# Antibody contacts with the Ada metal binding domain

The target was the metal binding domain of Ada, from Bacteroidota.

Target sequence: MIKHADIGSPSFTTSRKLKQMIDDQWVKYGGNAKLKIYGTLQCASGKRMKAMNRVFFSSEQEAVAHGFRPCGHCMRDAYLKWKTRKEIIPKP

Starting antibody Fv, with heavy (HC) and light (LC) chains each numbered sequentially: VH: DVQLVESGGGLVQPGGSRKLSCAASGFTFSSYEMHWVRQAPEMGLEWVAYITGSEGKAYYGDTVKGRFTISRDNPKNTLFLQMTSLRSEDTAMYYCARLGKYGGYGAYAFDYWGQGTSVTVSS VL: NIMLTQSPSSLAVSAGERVTMSCKSTQSSLDMWNEKPVLAWYQQKPGQSPKLLIYWASTRASGVPDRFTGSGSGTDFTLTINSVQPEDLAVYYCHQRDADITFGGGTKLEIK

Co-folded model of the target and the binder:
Amino acid sequence: MIKHADIGSPSFTTSRKLKQMIDDQWVKYGGNAKLKIYGTLQCASGKRMKAMNRVFFSSEQEAVAHGFRPCGHCMRDAYLKWKTRKEIIPKP
Amino acid sequence: DVQLVESGGGLVQPGGSRKLSCAASGFTFSSYEMHWVRQAPEMGLEWVAYITGSEGKAYYGDTVKGRFTISRDNPKNTLFLQMTSLRSEDTAMYYCARLGKYGGYGAYAFDYWGQGTSVTVSS
Amino acid sequence: NIMLTQSPSSLAVSAGERVTMSCKSTQSSLDMWNEKPVLAWYQQKPGQSPKLLIYWASTRASGVPDRFTGSGSGTDFTLTINSVQPEDLAVYYCHQRDADITFGGGTKLEIK
């Protein structure tokens, strides 16, 4: 798991580093560490993915290992599989 | 002007079938996620199904899964709902609704609705 | 599943009064990218289809009068009408299209 803040502060240089990591296949998924939700990089543009809670993953397996769930918007099929397999949490 | 016009409703016997249509105009239909939402007489709103824009992936509410099929014809700007194995509980006004795009007007809300078409399942 | 509970189920007020109505969710529902609440409000007048009033919990849709205000965060959301007009007779629904796609049960507003 790579924190956006560990790549650098918000800047053109940090954005170039992140783009290079994506192009080199080191980063394939993004996530929100506060919400524990991961999604495809295509779900939001890199220009809109700025937050202190932003993290990146190389795989779905890595995201799941850190306790993240799939996004219900951009990863709907993965979300539905996750929801079906998860044991019922106390009734809402 | 964005317009959504539903048609194809009417009276149907239990176990019967019916296909609803929604004619869309005034926007790039193929770029929008489209939904069906229904409202039983004197009741609230219930989400039925949605279909993604160009990929055409379909998702269903638990109450209609396996009985209803949502589809779209993007060249003809038309959304469809094929209903089968109809039950009295399916009696409702059926609305066609457009989901606003992320980062745009009405993001992740139903920014435009049709007038609805009524389906009555009567034994 | 995420559930939305609206209260009250109905109310009646005189024109010019201030009205508040509540929408409570069983789970916080934030967009993972911008962390805004994925919550909308709709107005349904008698014999009409629903119309969008508010999205992102507090952003007014185009053409919605300033007397309509959406607020709240977390699981607790409020729609306020500062000075009710006769044409505001409607049922008001909250809705979220997050991981689950759900509507509240509605609040019926009547004008005395």

Every structure and binding outcome here was computed, not measured.

## The rim around target R76

The starting antibody served as the first reference. Against it, HC Y50L/Y59E with LC R97K/A99M ranked far worse. The model could not place this design reliably, so only the old contacts offered clues. HC Y59, in CDR-H2, had rested against target R76, D77 and L80 and hydrogen bonded to D77. Glutamate would remove that ring and put a negative charge near an aspartate, although any of the replacements could have contributed.

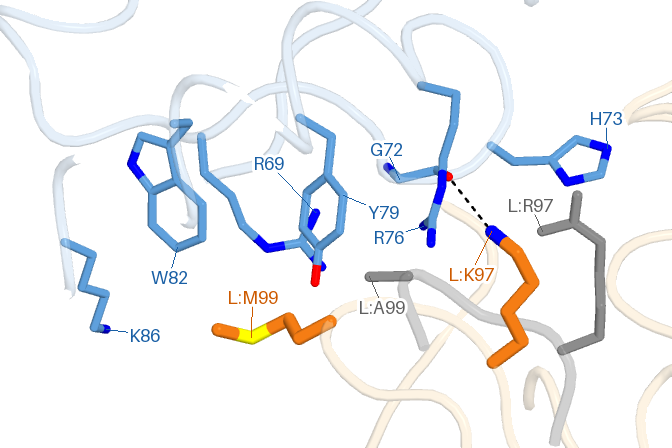
LC A99M and R97K near target H73, R76 and Y79, with old side chains gray, new ones orange and target residues blue. In every panel, a dashed line is a polar contact in that particular model; the text goes by what most predictions agree on, which may be fewer bonds.

HC Y50F with LC L30F/I101H weakened predicted binding. In the reference, HC Y50 and LC I101 had only grazed target R76, while LC L30 lay against target L35. With no dependable new structure, the loss could not be traced to any one of them.

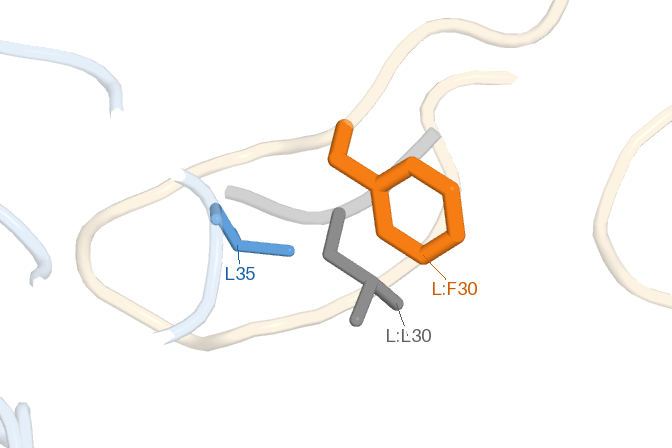
LC L30F beside target L35.

## The CDR-H3 and CDR-L3 loops

HC G103T left the ranking about the same. The CDR-H3 glycine had brushed target R48, and threonine brushed target A44 instead. HC Y102 gained contact with target A44 and S45, and LC W33 with target G46, but the added contacts brought no clear benefit. The glycine stayed.

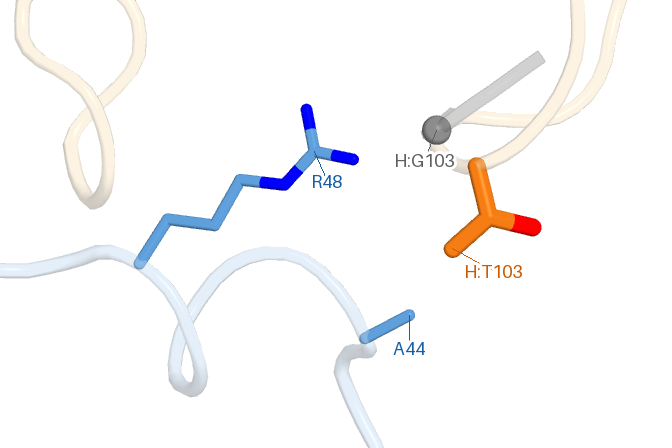
HC G103T near target A44 and R48.

With LC D98T, the antibody was less likely to bind, by the model. This CDR-L3 aspartate had been just within reach of target R69, H73 and R76. The new arrangement was uncertain, but losing a negative charge near arginines may have removed a useful attraction.

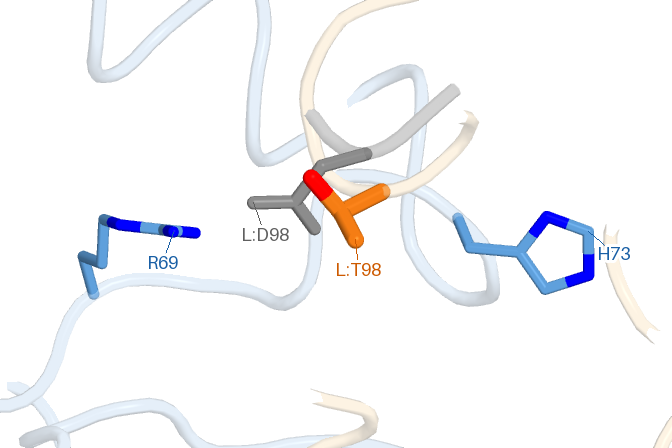
LC D98T near target R69 and H73.

LC D98E, at the same position, ranked better. Glutamate formed a salt bridge with target R69, although LC R97 lost its hydrogen bond to target H73. Glutamate has the charge of aspartate on a side chain one carbon longer, so the variants here together suggested a need for both charge and reach. This design became the reference.

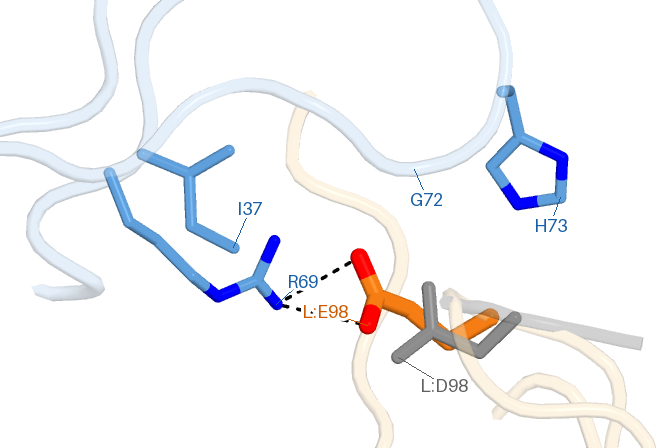
LC D98E with target I37, R69, G72 and H73.

## CDR-L1 and the heavy chain tyrosines

Combining HC Y59D with LC L30V/M32Y/W33D made predicted binding far weaker. In CDR-L1, LC M32 had nestled among target G31, I37, Y38 and C71, and LC W33 had covered target C43, A44, K47 and M49. No reliable complex emerged. Exchanging contacting aromatic rings for aspartates, which are costly to bury, was one plausible cause.

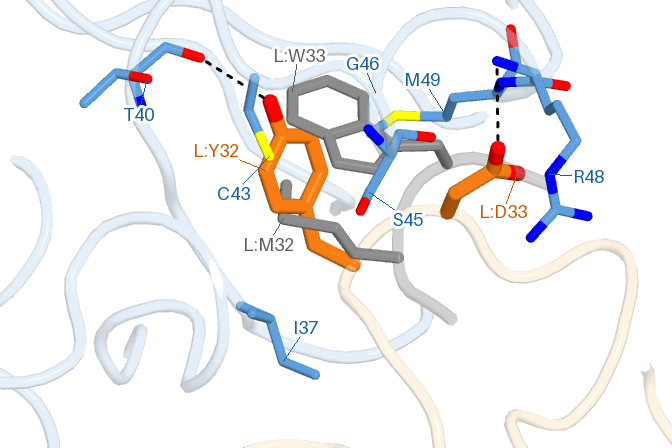
LC M32Y and W33D near target I37, C43, R48 and M49.

The design carrying HC Y59F/Y102G and LC N34D/I101V ranked far lower. Phenylalanine lacked the hydroxyl with which HC Y59 could bond to target D77, and glycine removed the HC Y102 side chain, which had leaned on target K47. LC N34 and I101 had made only marginal contacts. The heavy chain losses were reasonable suspects, but the binding mode was unresolved.

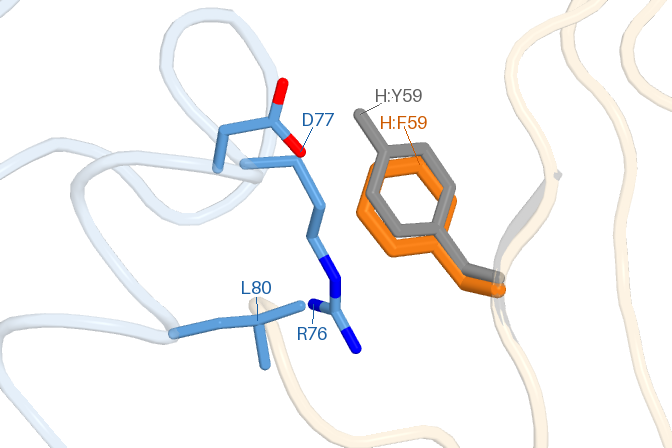
HC Y59F, overlaid on the reference pose, with target R76, D77 and L80.

LC L30T/M32F/W33V/A99V was predicted to stabilize the complex. LC F32 kept the backbone hydrogen bond to target N32 and spread across target I37, Y38, G39, C43, A44, M49 and C71, taking over some of the surface the tryptophan had covered. The smaller LC V33 sat against target R48 and M49. LC T30 still met target L35, and LC V99 preserved the contacts with target R76 and Y79.

Elsewhere, LC E98 gained a hydrogen bond to the backbone of target G72, while HC Y102 left target K47 and LC D100 lost its hydrogen bond to target Y79. Moving the aromatic bulk from LC 33 to LC 32 may have improved the fit, though no replacement was isolated. All four passed into the new reference.

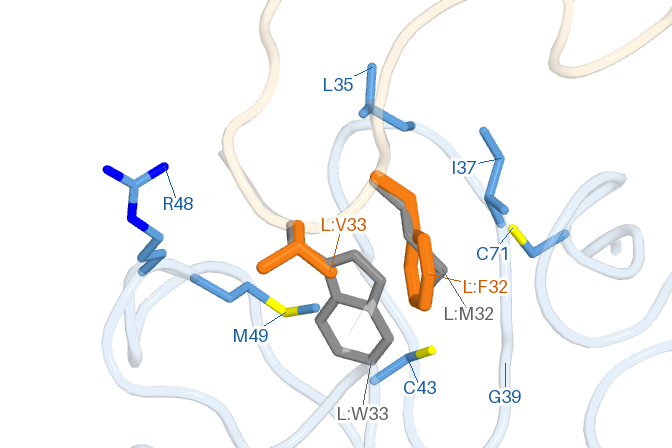
LC M32F and W33V with target I37, C43, R48, M49 and C71.

HC Y50M/Y59L with LC F32M ranked far below this reference. The replacements stripped aromatic rings from both the patch around target R76 and the pocket around target I37. The model found no convincing placement, and the return to methionine could not be judged apart from the heavy chain changes.

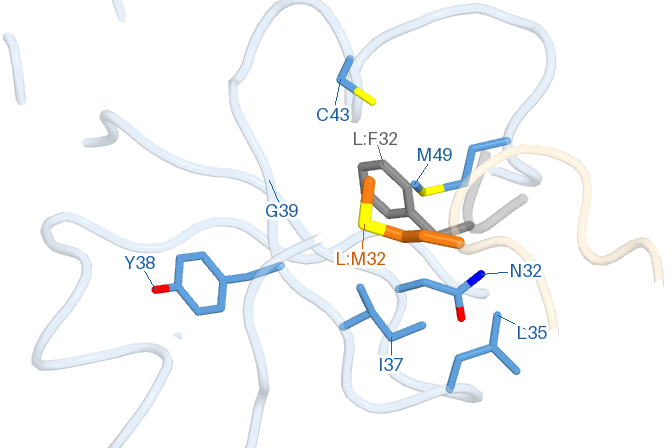
LC F32M among target I37, Y38, G39, C43 and M49.

On its own, LC V33D was predicted to destabilize the complex. Aspartate traded valine's packing against target R48 and M49 for a hydrogen bond to the backbone of target G46 and a backbone-to-backbone bond with M49. LC F32 gained contact with target G31, but LC E35 lost a salt bridge to target K34. The new bonds apparently did not repay those losses and the cost of drawing a charge out of water.

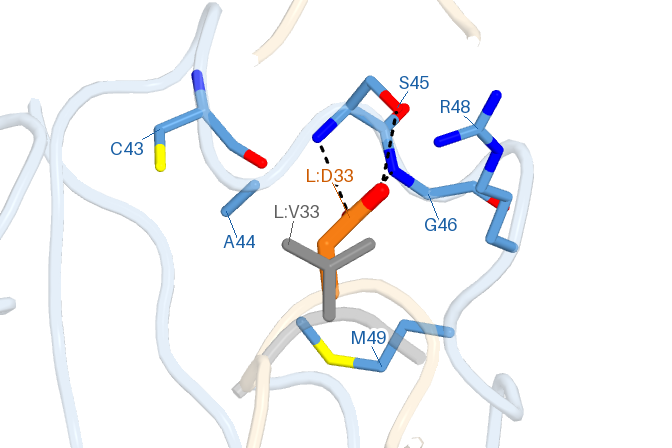
LC V33D near target G46, R48 and M49.

The single replacement LC F32L ranked lower. Leucine held the backbone hydrogen bond to target N32 and still touched target I37, A44 and M49, but no longer reached Y38, G39, C43 or C71. Being hydrophobic seemed insufficient here, with the broad ring filling the pocket more completely. Phenylalanine was retained.

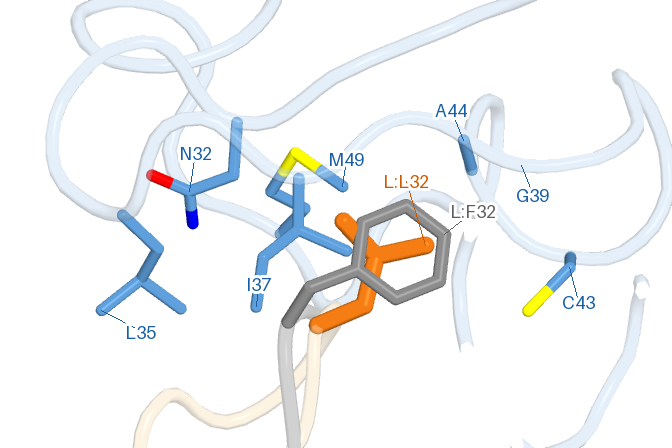
LC F32L among target N32, I37, G39, C43, A44 and M49.

For HC Y50H/L99W with LC T30V/F32L, predicted binding was much weaker. This design, which had no trustworthy pose, included the leucine already found unfavorable at LC 32. It also put a bulky tryptophan where HC L99 had skimmed target H73, possibly adding crowding.

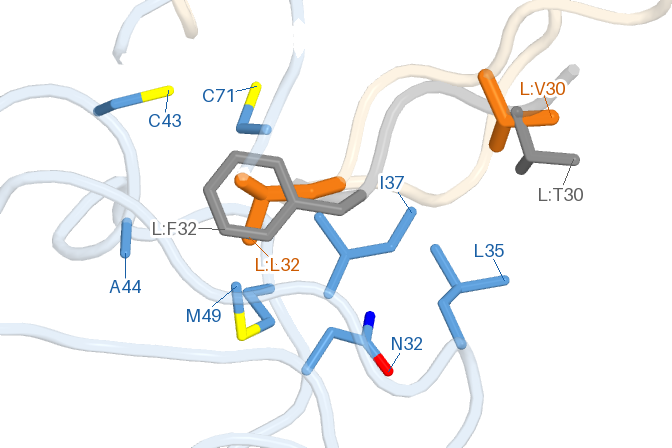
LC F32L and T30V near target L35, I37, M49 and C71.

## The loops facing target H73 and R48

HC Y108G with LC F32S/V33M made binding far less likely, by the model. HC Y108 had pressed against target H73, and glycine left no side chain to do so. Serine was probably too small and polar for the pocket that LC F32 had filled. Both explanations rested on the reference, because the new complex was poorly defined.

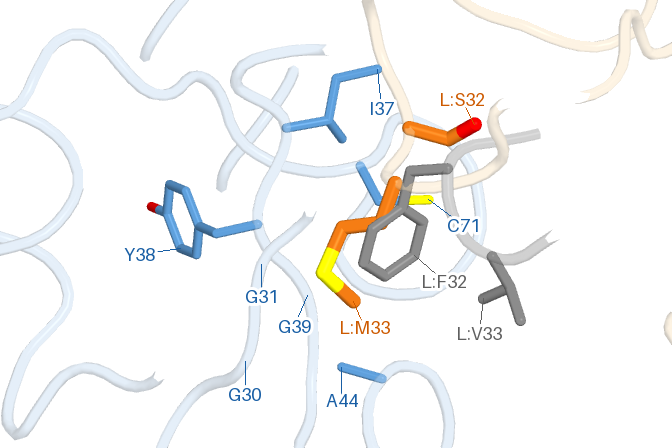
LC F32S and V33M, overlaid on the reference pose, with target I37, Y38, G39 and C71.

LC E35H/E98Q/V99W ranked far worse. LC E35 had hydrogen bonded to target N32 and N53 and paired with target K34, while LC E98 had paired with target R69. Removing these negative charges would forfeit the salt bridges, and tryptophan may have been too large beside target Y79. No firm structure was available to check either idea.

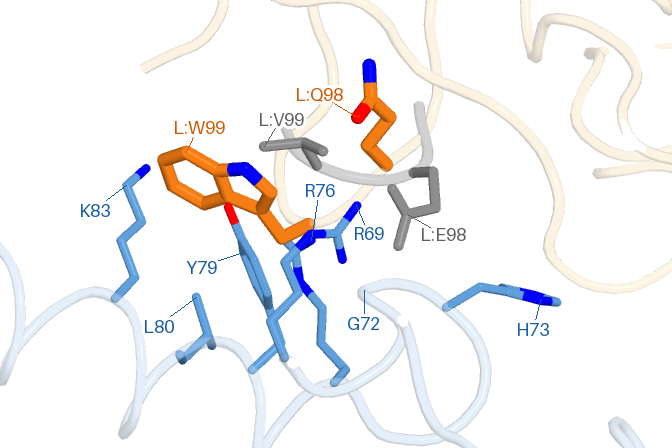
LC E98Q and V99W, overlaid on the reference pose, with target R69, G72, R76 and Y79.

HC G106V strengthened predicted binding. The CDR-H3 glycine had made no consistent contact with the target, whereas valine settled against target H73. As the sole replacement, it accounted for the gain, probably by offering nonpolar surface to the histidine ring. The reference now included it.

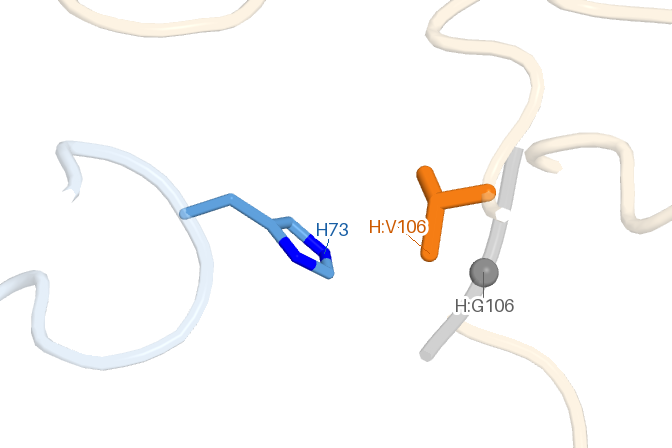
HC G106V beside target H73.

Adding HC Y105R and LC N34T/V99L gave a design that ranked higher. LC T34 made closer contact with target R48 than asparagine had, and HC R105 lay against R48 as tyrosine had, despite the like charges. LC L99 kept the backbone hydrogen bond to target R76 and the contact with Y79. LC F32 also reached target G31 and C74, and LC V33 reached target C43, while HC E33 and LC R97 lost contacts with target H73. A snugger CDR-L1 may have explained the gain, but the replacements were tested only together, and all were kept.

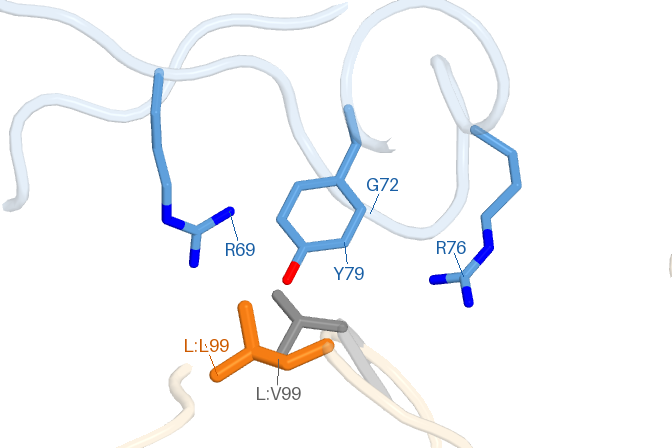
LC V99L with target R69, G72, R76 and Y79.

## The whole interface

That design was the best overall and ranked far better than the start. It carried HC Y105R/G106V and LC L30T/M32F/W33V/N34T/D98E/A99L.

Final sequences: VH: DVQLVESGGGLVQPGGSRKLSCAASGFTFSSYEMHWVRQAPEMGLEWVAYITGSEGKAYYGDTVKGRFTISRDNPKNTLFLQMTSLRSEDTAMYYCARLGKYGGRVAYAFDYWGQGTSVTVSS VL: NIMLTQSPSSLAVSAGERVTMSCKSTQSSTDFVTEKPVLAWYQQKPGQSPKLLIYWASTRASGVPDRFTGSGSGTDFTLTINSVQPEDLAVYYCHQRELDITFGGGTKLEIK

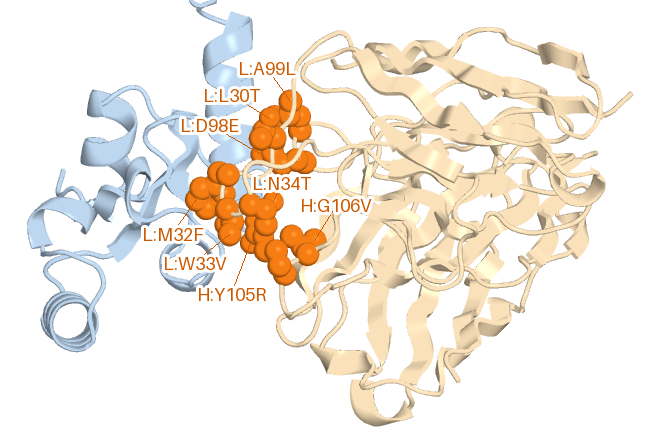
The final complex, with the target pale blue, the binder pale orange and side chains that differ from the start as orange spheres.

The predictions favored phenylalanine at LC 32, filling the pocket lined by target I37, Y38, C43, M49 and C71, with a compact nonpolar neighbor such as valine at LC 33. They also favored glutamate at LC 98, long enough to reach target R69, and valine at HC 106 against target H73. Threonines at LC 30 and 34, leucine at LC 99 and arginine at HC 105 were supported only in combination.

Every improved design kept HC Y59 and Y108, whose rings faced the target's R76–L80 stretch and H73. Each also kept HC K57, LC E35 and LC D100, the charged partners of target D77, K34 and K83. None of these positions was tested alone.

The clearest things to avoid, by the model, were leucine at LC 32, aspartate at LC 33 and threonine at LC 98. Combinations that replaced HC Y59 or Y108, or removed the charges at LC 35 and 98 together, were strongly disfavored.